The target is a stress-response A/B barrel domain-containing protein from Mucorineae fungi, and the sequence used here may be just one domain of it.

Target sequence: MTKVIHIVIVKFKPEVTEEVKERVGSEIRALKDKIPEIISATAGKNFTDRSQGFEYGWVVEVKDKNGLSVYNDHPAHLEFVSKNKPLIADLLAFDYEV

The binder is a nanobody of 118 residues, starting from this sequence: QVQLVETGGGLVQAGGSLRLSCATSGFEEDIRFSGWYRQAPGKERELVASINRSEYEYYADSVKGRFTISRDNAKNTISLEMNSLKPDDTAVYYCNIISYRSFIDDNWGQGTQVTVSS

Co-folded model of the target and the binder:
């Protein structure tokens, strides 16, 4: 049984404050309490200069590819994504199995 | 490439109703959700309502019970029925979508102005 690691990194729009960025991170971490398929969820600010301007990111671990699909379609996740879309200037998602 | 055209805005008295429409084109087959957003002068653009492909609906607390989102896939339109309008609903309204292939599509339309007078 392979686990899935879901990685997202973002650039926020220039007007987004540090307080709002941390709120976004808190919302991602809280998804673990709302979506049973999540094994772990972490979020944080980039602290190096190698990210090509991507400044914040999160890592969500789910049990398998089906769990990733359930996560992506879950109402709590869709609420998070739809609410925060206006804050995001750029995003990359990357998924792999372990 | 997604293109979005919002229509249906206008001037209305408090307590009145409007129906907004969003024509979509160039979208990916796997649209995950469609949403209506609004932006008042000096404020951030905020989510008002959204609907996913399973027809789960989300509403911001400020509009719950007054606004209804709907989607017509045959016509490629997303609608927002707005009832019991308040002056605080005054804003430019925008629609947008999220697909499975593109997490972020920063291709916003021009929006449609809604002005609610007291």
């Amino acid at each position: 049984m392979t686990k899935v690691i879901h990685i997202v990194i973002v650039k926020f729009k220039p007007e987004v404050t540090e307080e709002v960025k941390e709120r976004v991170g808190s919302e991602i971490r809280a998804l673990k309490d709302k979506i049973p398929e999540i094994i772990s969820a972490t979020a944080g600010k980039n602290f190096t200069d190698r990210s090509q301007g991507f400044e914040y990111g999160w890592v969500v671990e789910v049990k398998d590819k089906n769990g990733l699909s359930v996560y992506n379609d879950h109402p709590a996740h869709l609420e998070f994504v739809s609410k925060n879309k206006p804050l995001i200037a750029d995003l990359l998602a990357f998924d792999y199995e372990v | 490439q997604v293109q979005l055209v919002e229509t249906g805005g206008g001037l209305v008295q408090a307590g009145g109703s409007l129906r907004l429409s969003c024509a979509t084109s160039g979208f990916e087959e796997d649209i995950r959700f469609s949403g209506w957003y609004r932006q008042a002068p000096g404020k951030e653009r905020e989510l008002v309502a959204s609907i996913n492909r399973s027809e789960y609906e989300y509403y911001a607390d400020s509009v719950k019970g007054r606004f209804t989102i709907s989607r017509d896939n045959a016509k490629n339109t997303i609608s927002l029925e707005m009832n019991s309008l308040k002056p605080d609903d005054t804003a430019v309204y925008y629609c947008n979508i999220i697909s499975y292939r593109s997490f972020i599509d920063d291709n916003w339309g021009q929006g449609t102005q809604v002005t609610v007078s007291s």

The site runs along a helical stretch of the target, from about Asn72 to Pro86, and spills onto a neighbouring strand and the loop residue Lys13. Numbering is sequential along each chain and follows no antibody scheme. All structures and outcomes here are computational predictions, and none comes from an experiment.

Each round makes substitutions in the current lead, the best design so far, and is judged against it. Substituted residues always belong to the binder, and the residues they touch to the target.

Problem: Round 1 puts histidine in place of Ser50, a CDR2 residue that grazes the target's Ser82. Is the variant expected to keep, gain or lose binding?

Solution: It is likely to keep it, and the starting design remains the lead. Histidine hydrogen-bonds to Ser82 and rests against Leu78 and Glu79. There seems to be room for a ring, but the added contacts bring no clear benefit.

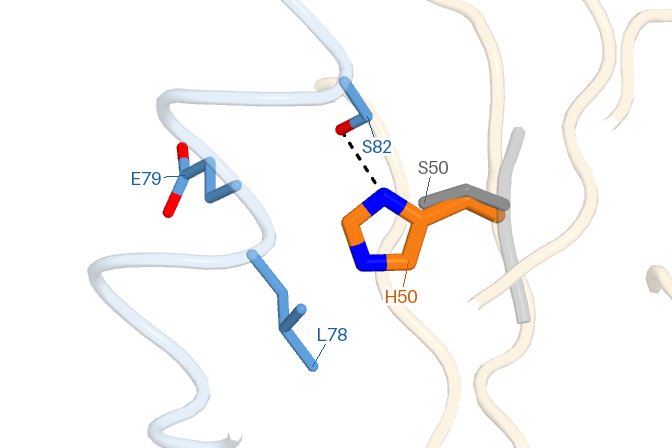
Histidine (orange) in place of Ser50 (gray), with the target's Leu78, Glu79 and Ser82 in blue. Each close-up shows one of several predicted models, with close polar atoms joined by dashes; only those that persist from model to model count as bonds in the text.

Problem: Round 2 tries isoleucine in place of Arg53, which forms a salt bridge from CDR2 to the target's Asp73. Is predicted affinity enhanced over the current lead?

Solution: No, it is diminished, and the variant cannot be placed reliably on the target. A hydrocarbon side chain offers a carboxylate no partner, which may explain the loss.

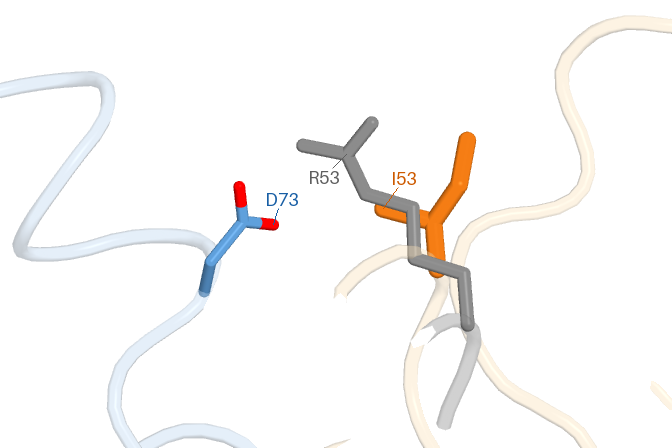
Isoleucine in place of Arg53, with the target's Asp73.

Problem: Round 3 changes CDR3, with tryptophan in place of Phe103, which lies against the target's Leu91, and glutamate in place of Asp105, which brushes Lys85. Would this give a better binder?

Solution: No, a worse one is predicted, with an uncertain binding position. Both side chains grow and might crowd the interface, but their effects cannot be separated.

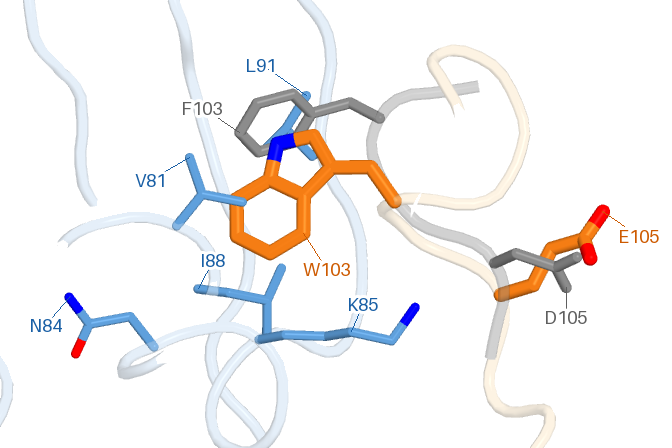
Tryptophan in place of Phe103 and glutamate in place of Asp105, with target residues including Lys85, Ile88 and Leu91.

Problem: Round 4 puts tyrosine in place of Arg53, the partner of the target's Asp73. Is this likely to harm binding?

Solution: Yes, it is likely harmful, and no dependable pose emerges. Tyrosine can donate a hydrogen bond but lacks a positive charge, so it is probably a poor stand-in here.

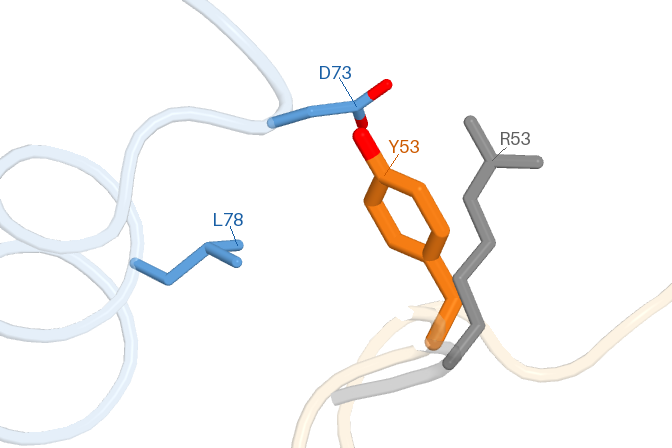
Tyrosine in place of Arg53, laid onto the earlier design's pose, with the target's Asp73 and Leu78.

Problem: Round 5 has asparagine in place of Phe33, lysine in place of Arg53, phenylalanine in place of Tyr100 and asparagine in place of Asp105. Phe33, in CDR1, rests on the target's Ser82, Arg53 pairs with Asp73, Tyr100 has no stable contact and Asp105 skims Lys85. Should we expect binding to hold, rise or fall?

Solution: It is likely to fall. The modelled placement is unreliable, so no single substitution can be blamed.

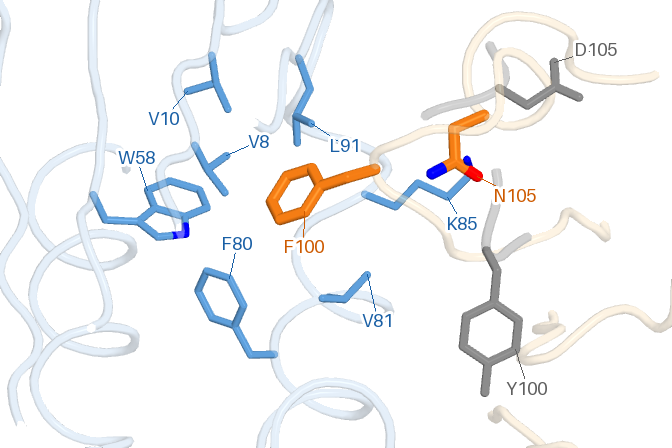
Phenylalanine in place of Tyr100 and asparagine in place of Asp105, laid onto the earlier design's pose, with target residues including Phe80, Val81 and Lys85.

Problem: Round 6 has leucine in place of Phe33, lysine in place of Arg53, phenylalanine in place of Ile98 and lysine in place of Tyr100. The first three originals meet the target's Ser82, Asp73 and Lys85, respectively, while Tyr100 has no regular partner. Does predicted affinity improve?

Solution: No, it is comparable, and the lead stands. Leu33 meets the target's Leu78 and Ser82, and Phe98 spreads over Val81, Ser82 and Lys85. Neither new lysine holds a contact. Broader hydrophobic packing may offset the missing salt bridge.

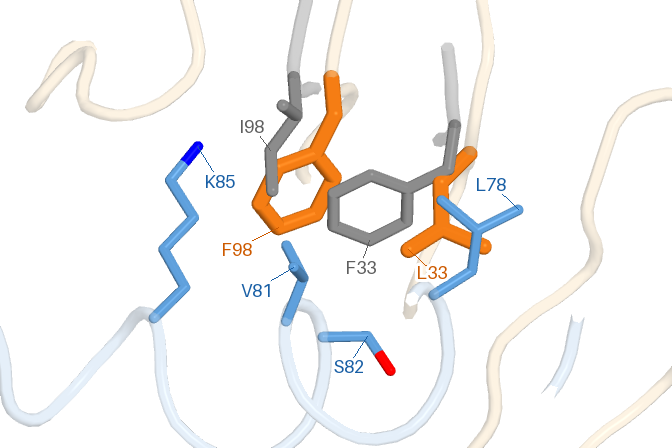
Leucine in place of Phe33 and phenylalanine in place of Ile98, with the target's Leu78, Val81, Ser82 and Lys85.

Problem: Round 7 has leucine in place of Phe33, proline in place of Tyr56, tryptophan in place of Tyr58 and threonine in place of Asn96. The originals lie against the target's Ser82, Pro75, Glu79 and Lys85, respectively. Would ordering this variant give a better binder?

Solution: No, the prediction is a worse binder, without a trustworthy pose. Leu33 was tolerated in round 6, so suspicion leans toward the others, perhaps proline constraining CDR2.

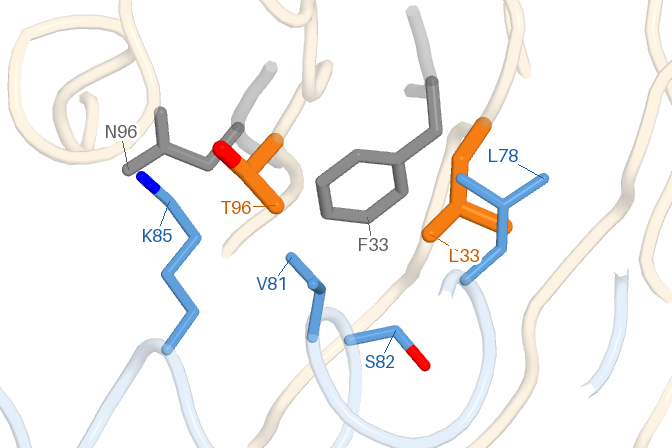
Leucine in place of Phe33 and threonine in place of Asn96, with the target's Leu78, Val81, Ser82 and Lys85.

Problem: Round 8 has threonine in place of Arg53, phenylalanine in place of Tyr56, proline in place of Asn96 and tyrosine in place of Phe103. The originals contact the target's Asp73, Pro75, Lys85 and Leu91, in that order. Is binding likely to suffer?

Solution: Yes, it is predicted to suffer badly, and the pose is uncertain. The salt bridge is removed, and proline may distort the strand entering CDR3, though neither effect is isolated.

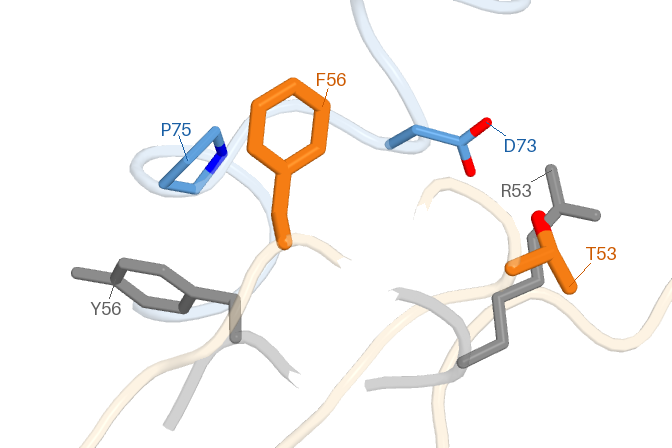
Phenylalanine in place of Tyr56 and threonine in place of Arg53, with the target's Asp73 and Pro75.

Problem: Round 9 puts lysine in place of Ser54, which has no lasting contact from CDR2, and histidine in place of Asp105, which just reaches the target's Lys85. Is the variant expected to keep, gain or lose binding?

Solution: It is likely to gain a great deal, and it becomes the current lead. Lys54 lies against the target's Asp73, and His105 makes a backbone hydrogen bond with Lys85. Securing two separate parts of the site may be what helps, but the substitutions share the credit.

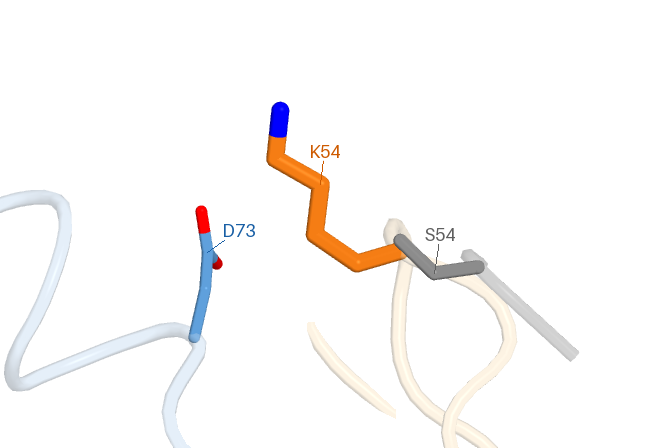
Lysine in place of Ser54, with the target's Asp73.

Problem: Round 10 has serine in place of Asn52 and leucine in place of Phe103. In the new lead, CDR2's Asn52 hydrogen-bonds to the backbone of the target's Asp73 and touches Leu78, while Phe103 covers Leu91, Leu92 and Ala93. Is predicted affinity enhanced?

Solution: No, it is diminished. Ser52 keeps the Leu78 contact but loses the hydrogen bond, and Leu103 reaches only Leu91. The smaller side chains probably fall short.

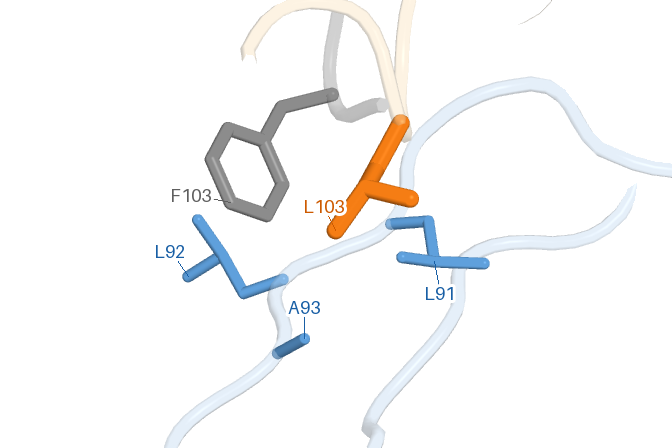
Leucine in place of Phe103, with the target's Leu91, Leu92 and Ala93.

Problem: Round 11 has lysine in place of Arg32, arginine in place of Phe33, asparagine in place of Glu57 and leucine in place of Ile97. Phe33 nestles among the target's Leu78, Val81, Ser82 and Lys85, while the others skim Asn72, Leu78 and Lys85, respectively. Would this make a better binder?

Solution: No, a far worse one is predicted, with no reliable placement. Arg33 is a plausible suspect, since it brings positive charge to a largely hydrophobic patch beside the target's Lys85.

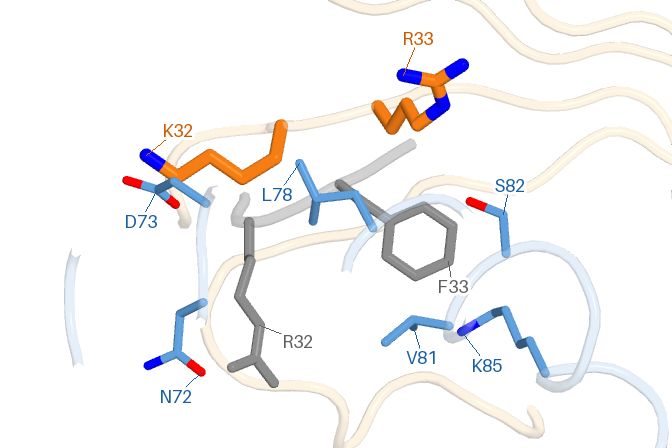
Arginine in place of Phe33 and lysine in place of Arg32, with target residues including Asn72, Leu78, Val81 and Lys85.

Problem: Round 12 puts aspartate in place of Asn52, which touches the target's Leu78 and hydrogen-bonds to the Asp73 backbone. Is this likely to be harmful to binding?

Solution: Yes, likely very harmful. Asp52 loses hold of the target and the nanobody shifts. Binder Arg32 picks up Asp73, but Phe33 leaves Val81, framework Leu47 leaves Ser82 and Lys83, and Arg45 approaches the like-charged Lys13. Aspartate lacks asparagine's amide donor and is probably repelled by Asp73.

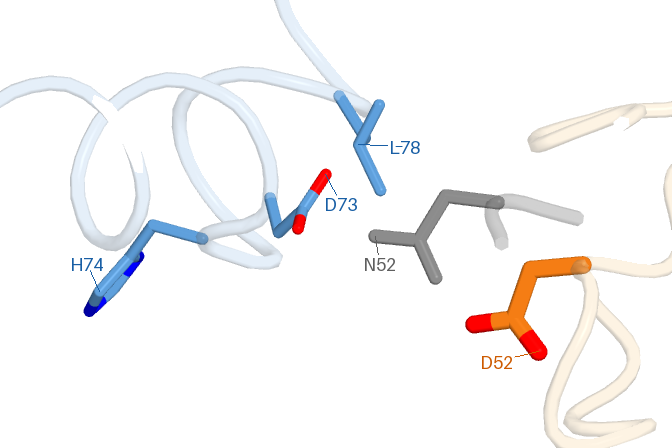
Aspartate in place of Asn52, with the target's Asp73, His74 and Leu78.

Problem: Round 13 tries valine in place of Tyr58, which lies across the target's Leu78, Glu79 and Lys83 from CDR2. Should binding be expected to hold, rise or fall?

Solution: It is likely to rise, and this variant takes the lead. Val58 retains Leu78 and Glu79, and the binder's framework Tyr37 gains packing against Ser82. A compact side chain may let the nanobody sit closer to the helix.

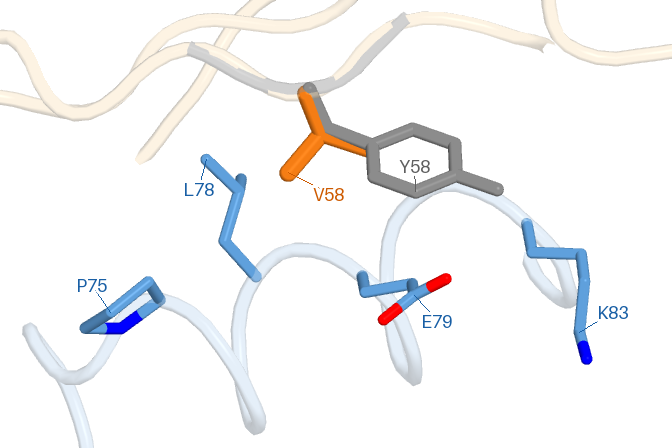
Valine in place of Tyr58, with the target's Pro75, Leu78, Glu79 and Lys83.

Problem: Round 14 has valine in place of Asn52, phenylalanine in place of both Tyr56 and Val58, and tyrosine in place of Phe103. Asn52 holds the target's Asp73 backbone and Leu78, Tyr56 meets Pro75, Val58 meets Leu78 and Glu79, and Phe103 meets Leu91. Does predicted affinity increase?

Solution: No, it drops sharply, and the pose moves. Val52 keeps only Leu78, Tyr103 stays on Leu91, and both new phenylalanines disengage. Binder Phe33 also leaves Leu78 and Val81. Losing the Asn52 hydrogen bond may again contribute, as may renewed bulk at position 58.

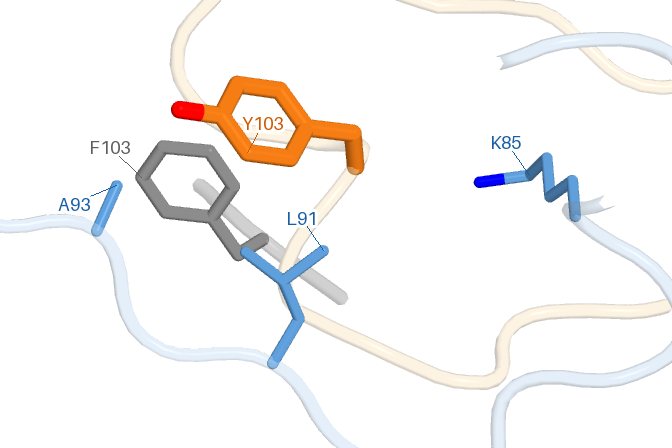
Tyrosine in place of Phe103, with the target's Lys85, Leu91 and Ala93.

Problem: Round 15 has lysine in place of Arg32, threonine in place of Tyr56, phenylalanine in place of Ile98 and aspartate in place of His105. Arg32 hydrogen-bonds to the target's Asn72, Tyr56 rests on Pro75, Ile98 rests on Lys85, and His105 has its backbone bond with Lys85. Would this yield a better binder?

Solution: No, an equivalent one is predicted, so the lead is unchanged. Both hydrogen bonds fade to light contacts, while Thr56 touches Pro75 and Leu78, and Phe98 stays on Lys85. Neither bond seems essential in this combination.

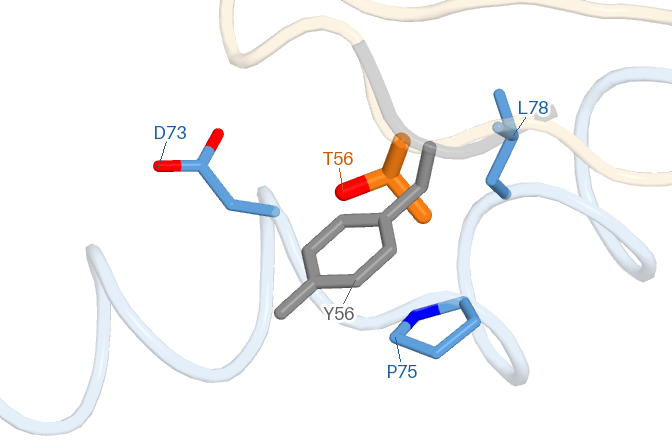
Threonine in place of Tyr56, with the target's Asp73, Pro75 and Leu78.

Problem: Round 16 has valine in place of Phe33, serine in place of Arg53, threonine in place of Tyr56 and aspartate in place of His105. Phe33 covers the target's Leu78, Val81 and Ser82, Arg53 pairs with Asp73, Tyr56 meets Pro75, and His105 bonds with Lys85. Is harm to binding likely?

Solution: No, the set is likely neutral, and the lead stays. Val33 retains only Leu78 and Ser53 disengages, but Thr56 adds Leu78 and Asp105 keeps the backbone bond. Binder Val58 gains Pro75, and Ile97 gains a backbone hydrogen bond with Lys85. These gains, or Lys54 beside Asp73, may cushion the lost salt bridge.

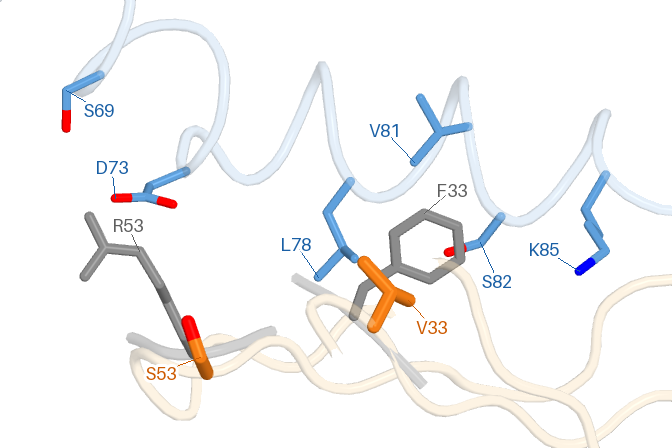
Valine in place of Phe33 and serine in place of Arg53, with target residues including Asp73, Leu78, Val81 and Ser82.

Problem: Round 17 has isoleucine in place of Arg32, phenylalanine in place of Tyr56, leucine in place of Tyr100 and histidine in place of Phe103. Arg32 hydrogen-bonds to the target's Asn72, Tyr56 rests on Pro75, Tyr100 grazes Asp73 and Phe103 lies against Leu91. Is the variant expected to keep, gain or lose binding?

Solution: It is likely to gain, and it becomes the current lead. Ile32 sits against Asn72 and Phe56 against Pro75, while Leu100 brushes Asn72 and His103 brushes Asp90. Binder Tyr37 and Leu47 give up packing against Ser82 and Lys83, respectively. These contacts do not explain the improvement.

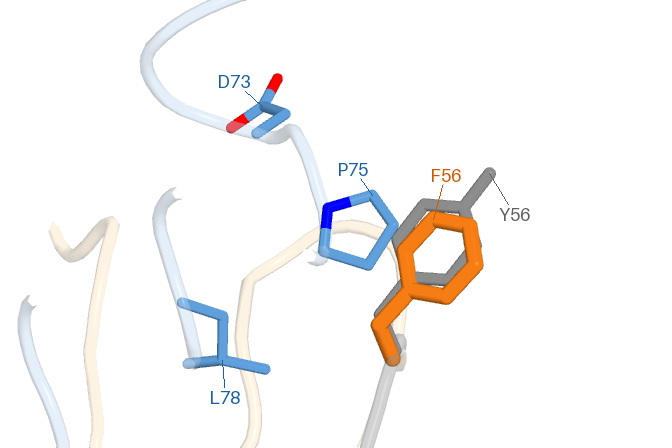
Phenylalanine in place of Tyr56, with the target's Asp73, Pro75 and Leu78.

Problem: Round 18 puts glutamine in place of Lys54, which leans on the target's Asp73. Is predicted affinity enhanced over the current lead?

Solution: No, it is comparable, and lysine stays. Glutamine keeps the contact and adds a hydrogen bond to Asp73, suggesting that positive charge is optional here.

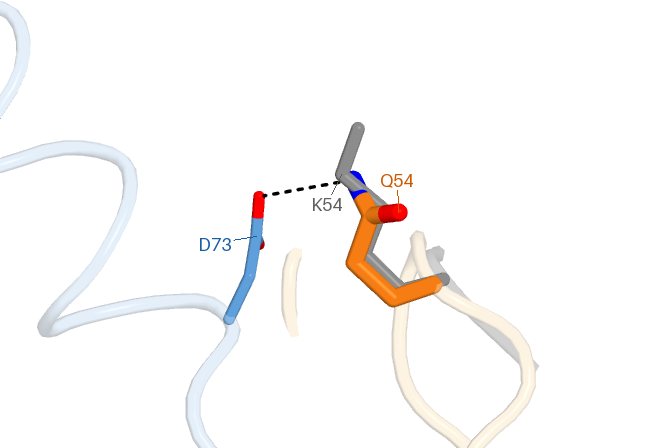
Glutamine in place of Lys54, with the target's Asp73.

Problem: Round 19 tries valine in place of Lys54, still resting against the target's Asp73. Would ordering it give a better binder?

Solution: No, an equivalent binder is predicted, and the lead is retained. Valine also touches Asp73, so contact at this position seems to matter more than polarity.

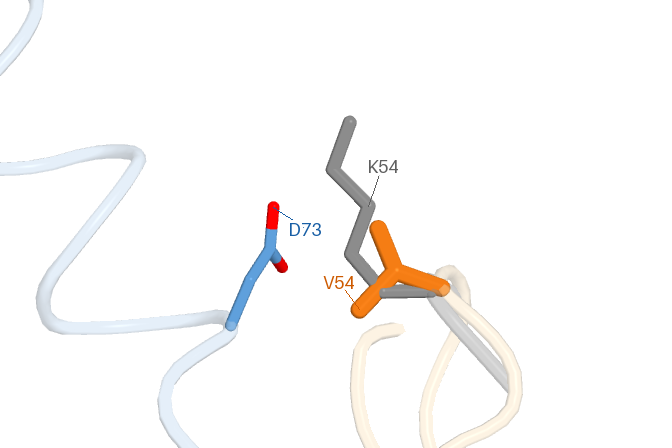
Valine in place of Lys54, with the target's Asp73.

The best design overall comes from round 17. It carries Lys54 and His105 from round 9, Val58 from round 13, and its own Ile32, Phe56, Leu100 and His103. It is predicted to bind far better than the starting nanobody, with a confidently modelled interface.

Final sequence: QVQLVETGGGLVQAGGSLRLSCATSGFEEDIIFSGWYRQAPGKERELVASINRKEFEVYADSVKGRFTISRDNAKNTISLEMNSLKPDDTAVYYCNIISLRSHIHDNWGQGTQVTVSS

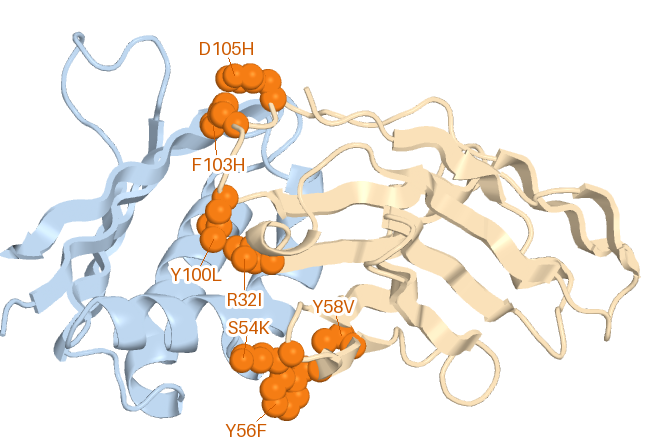
The final complex, with the target in pale blue, the binder in pale orange and the side chains that differ from the start as orange spheres.

For this target, the predictions favor a close fit of CDR2 around Asp73. Keep the binder's Asn52 for its hydrogen bond to that residue's backbone, and preferably Arg53 for the salt bridge, although some combinations manage without it. Binder position 54 accepts lysine, glutamine or valine. Along the helix, the predictions favor hydrophobic side chains: Phe33 over the target's Leu78, Val81 and Ser82, a compact Val58 against Leu78 and Glu79, and isoleucine or phenylalanine at position 98 against Lys85. Position 56, facing Pro75, tolerates a ring or threonine.

The final model also relies on contacts that were never varied, with binder Tyr37 hydrogen-bonded to the target's Ser82 backbone, Trp108 against Pro86 and Asp106 paired with Lys13. Above all, the predictions argue against aspartate at binder position 52, and also against isoleucine or tyrosine as the sole change at 53. Polar or charged residues at 33, proline at 56 or 96, and phenylalanine or tryptophan at 58 deserve caution too, though they appear only within groups of substitutions that are predicted to weaken binding.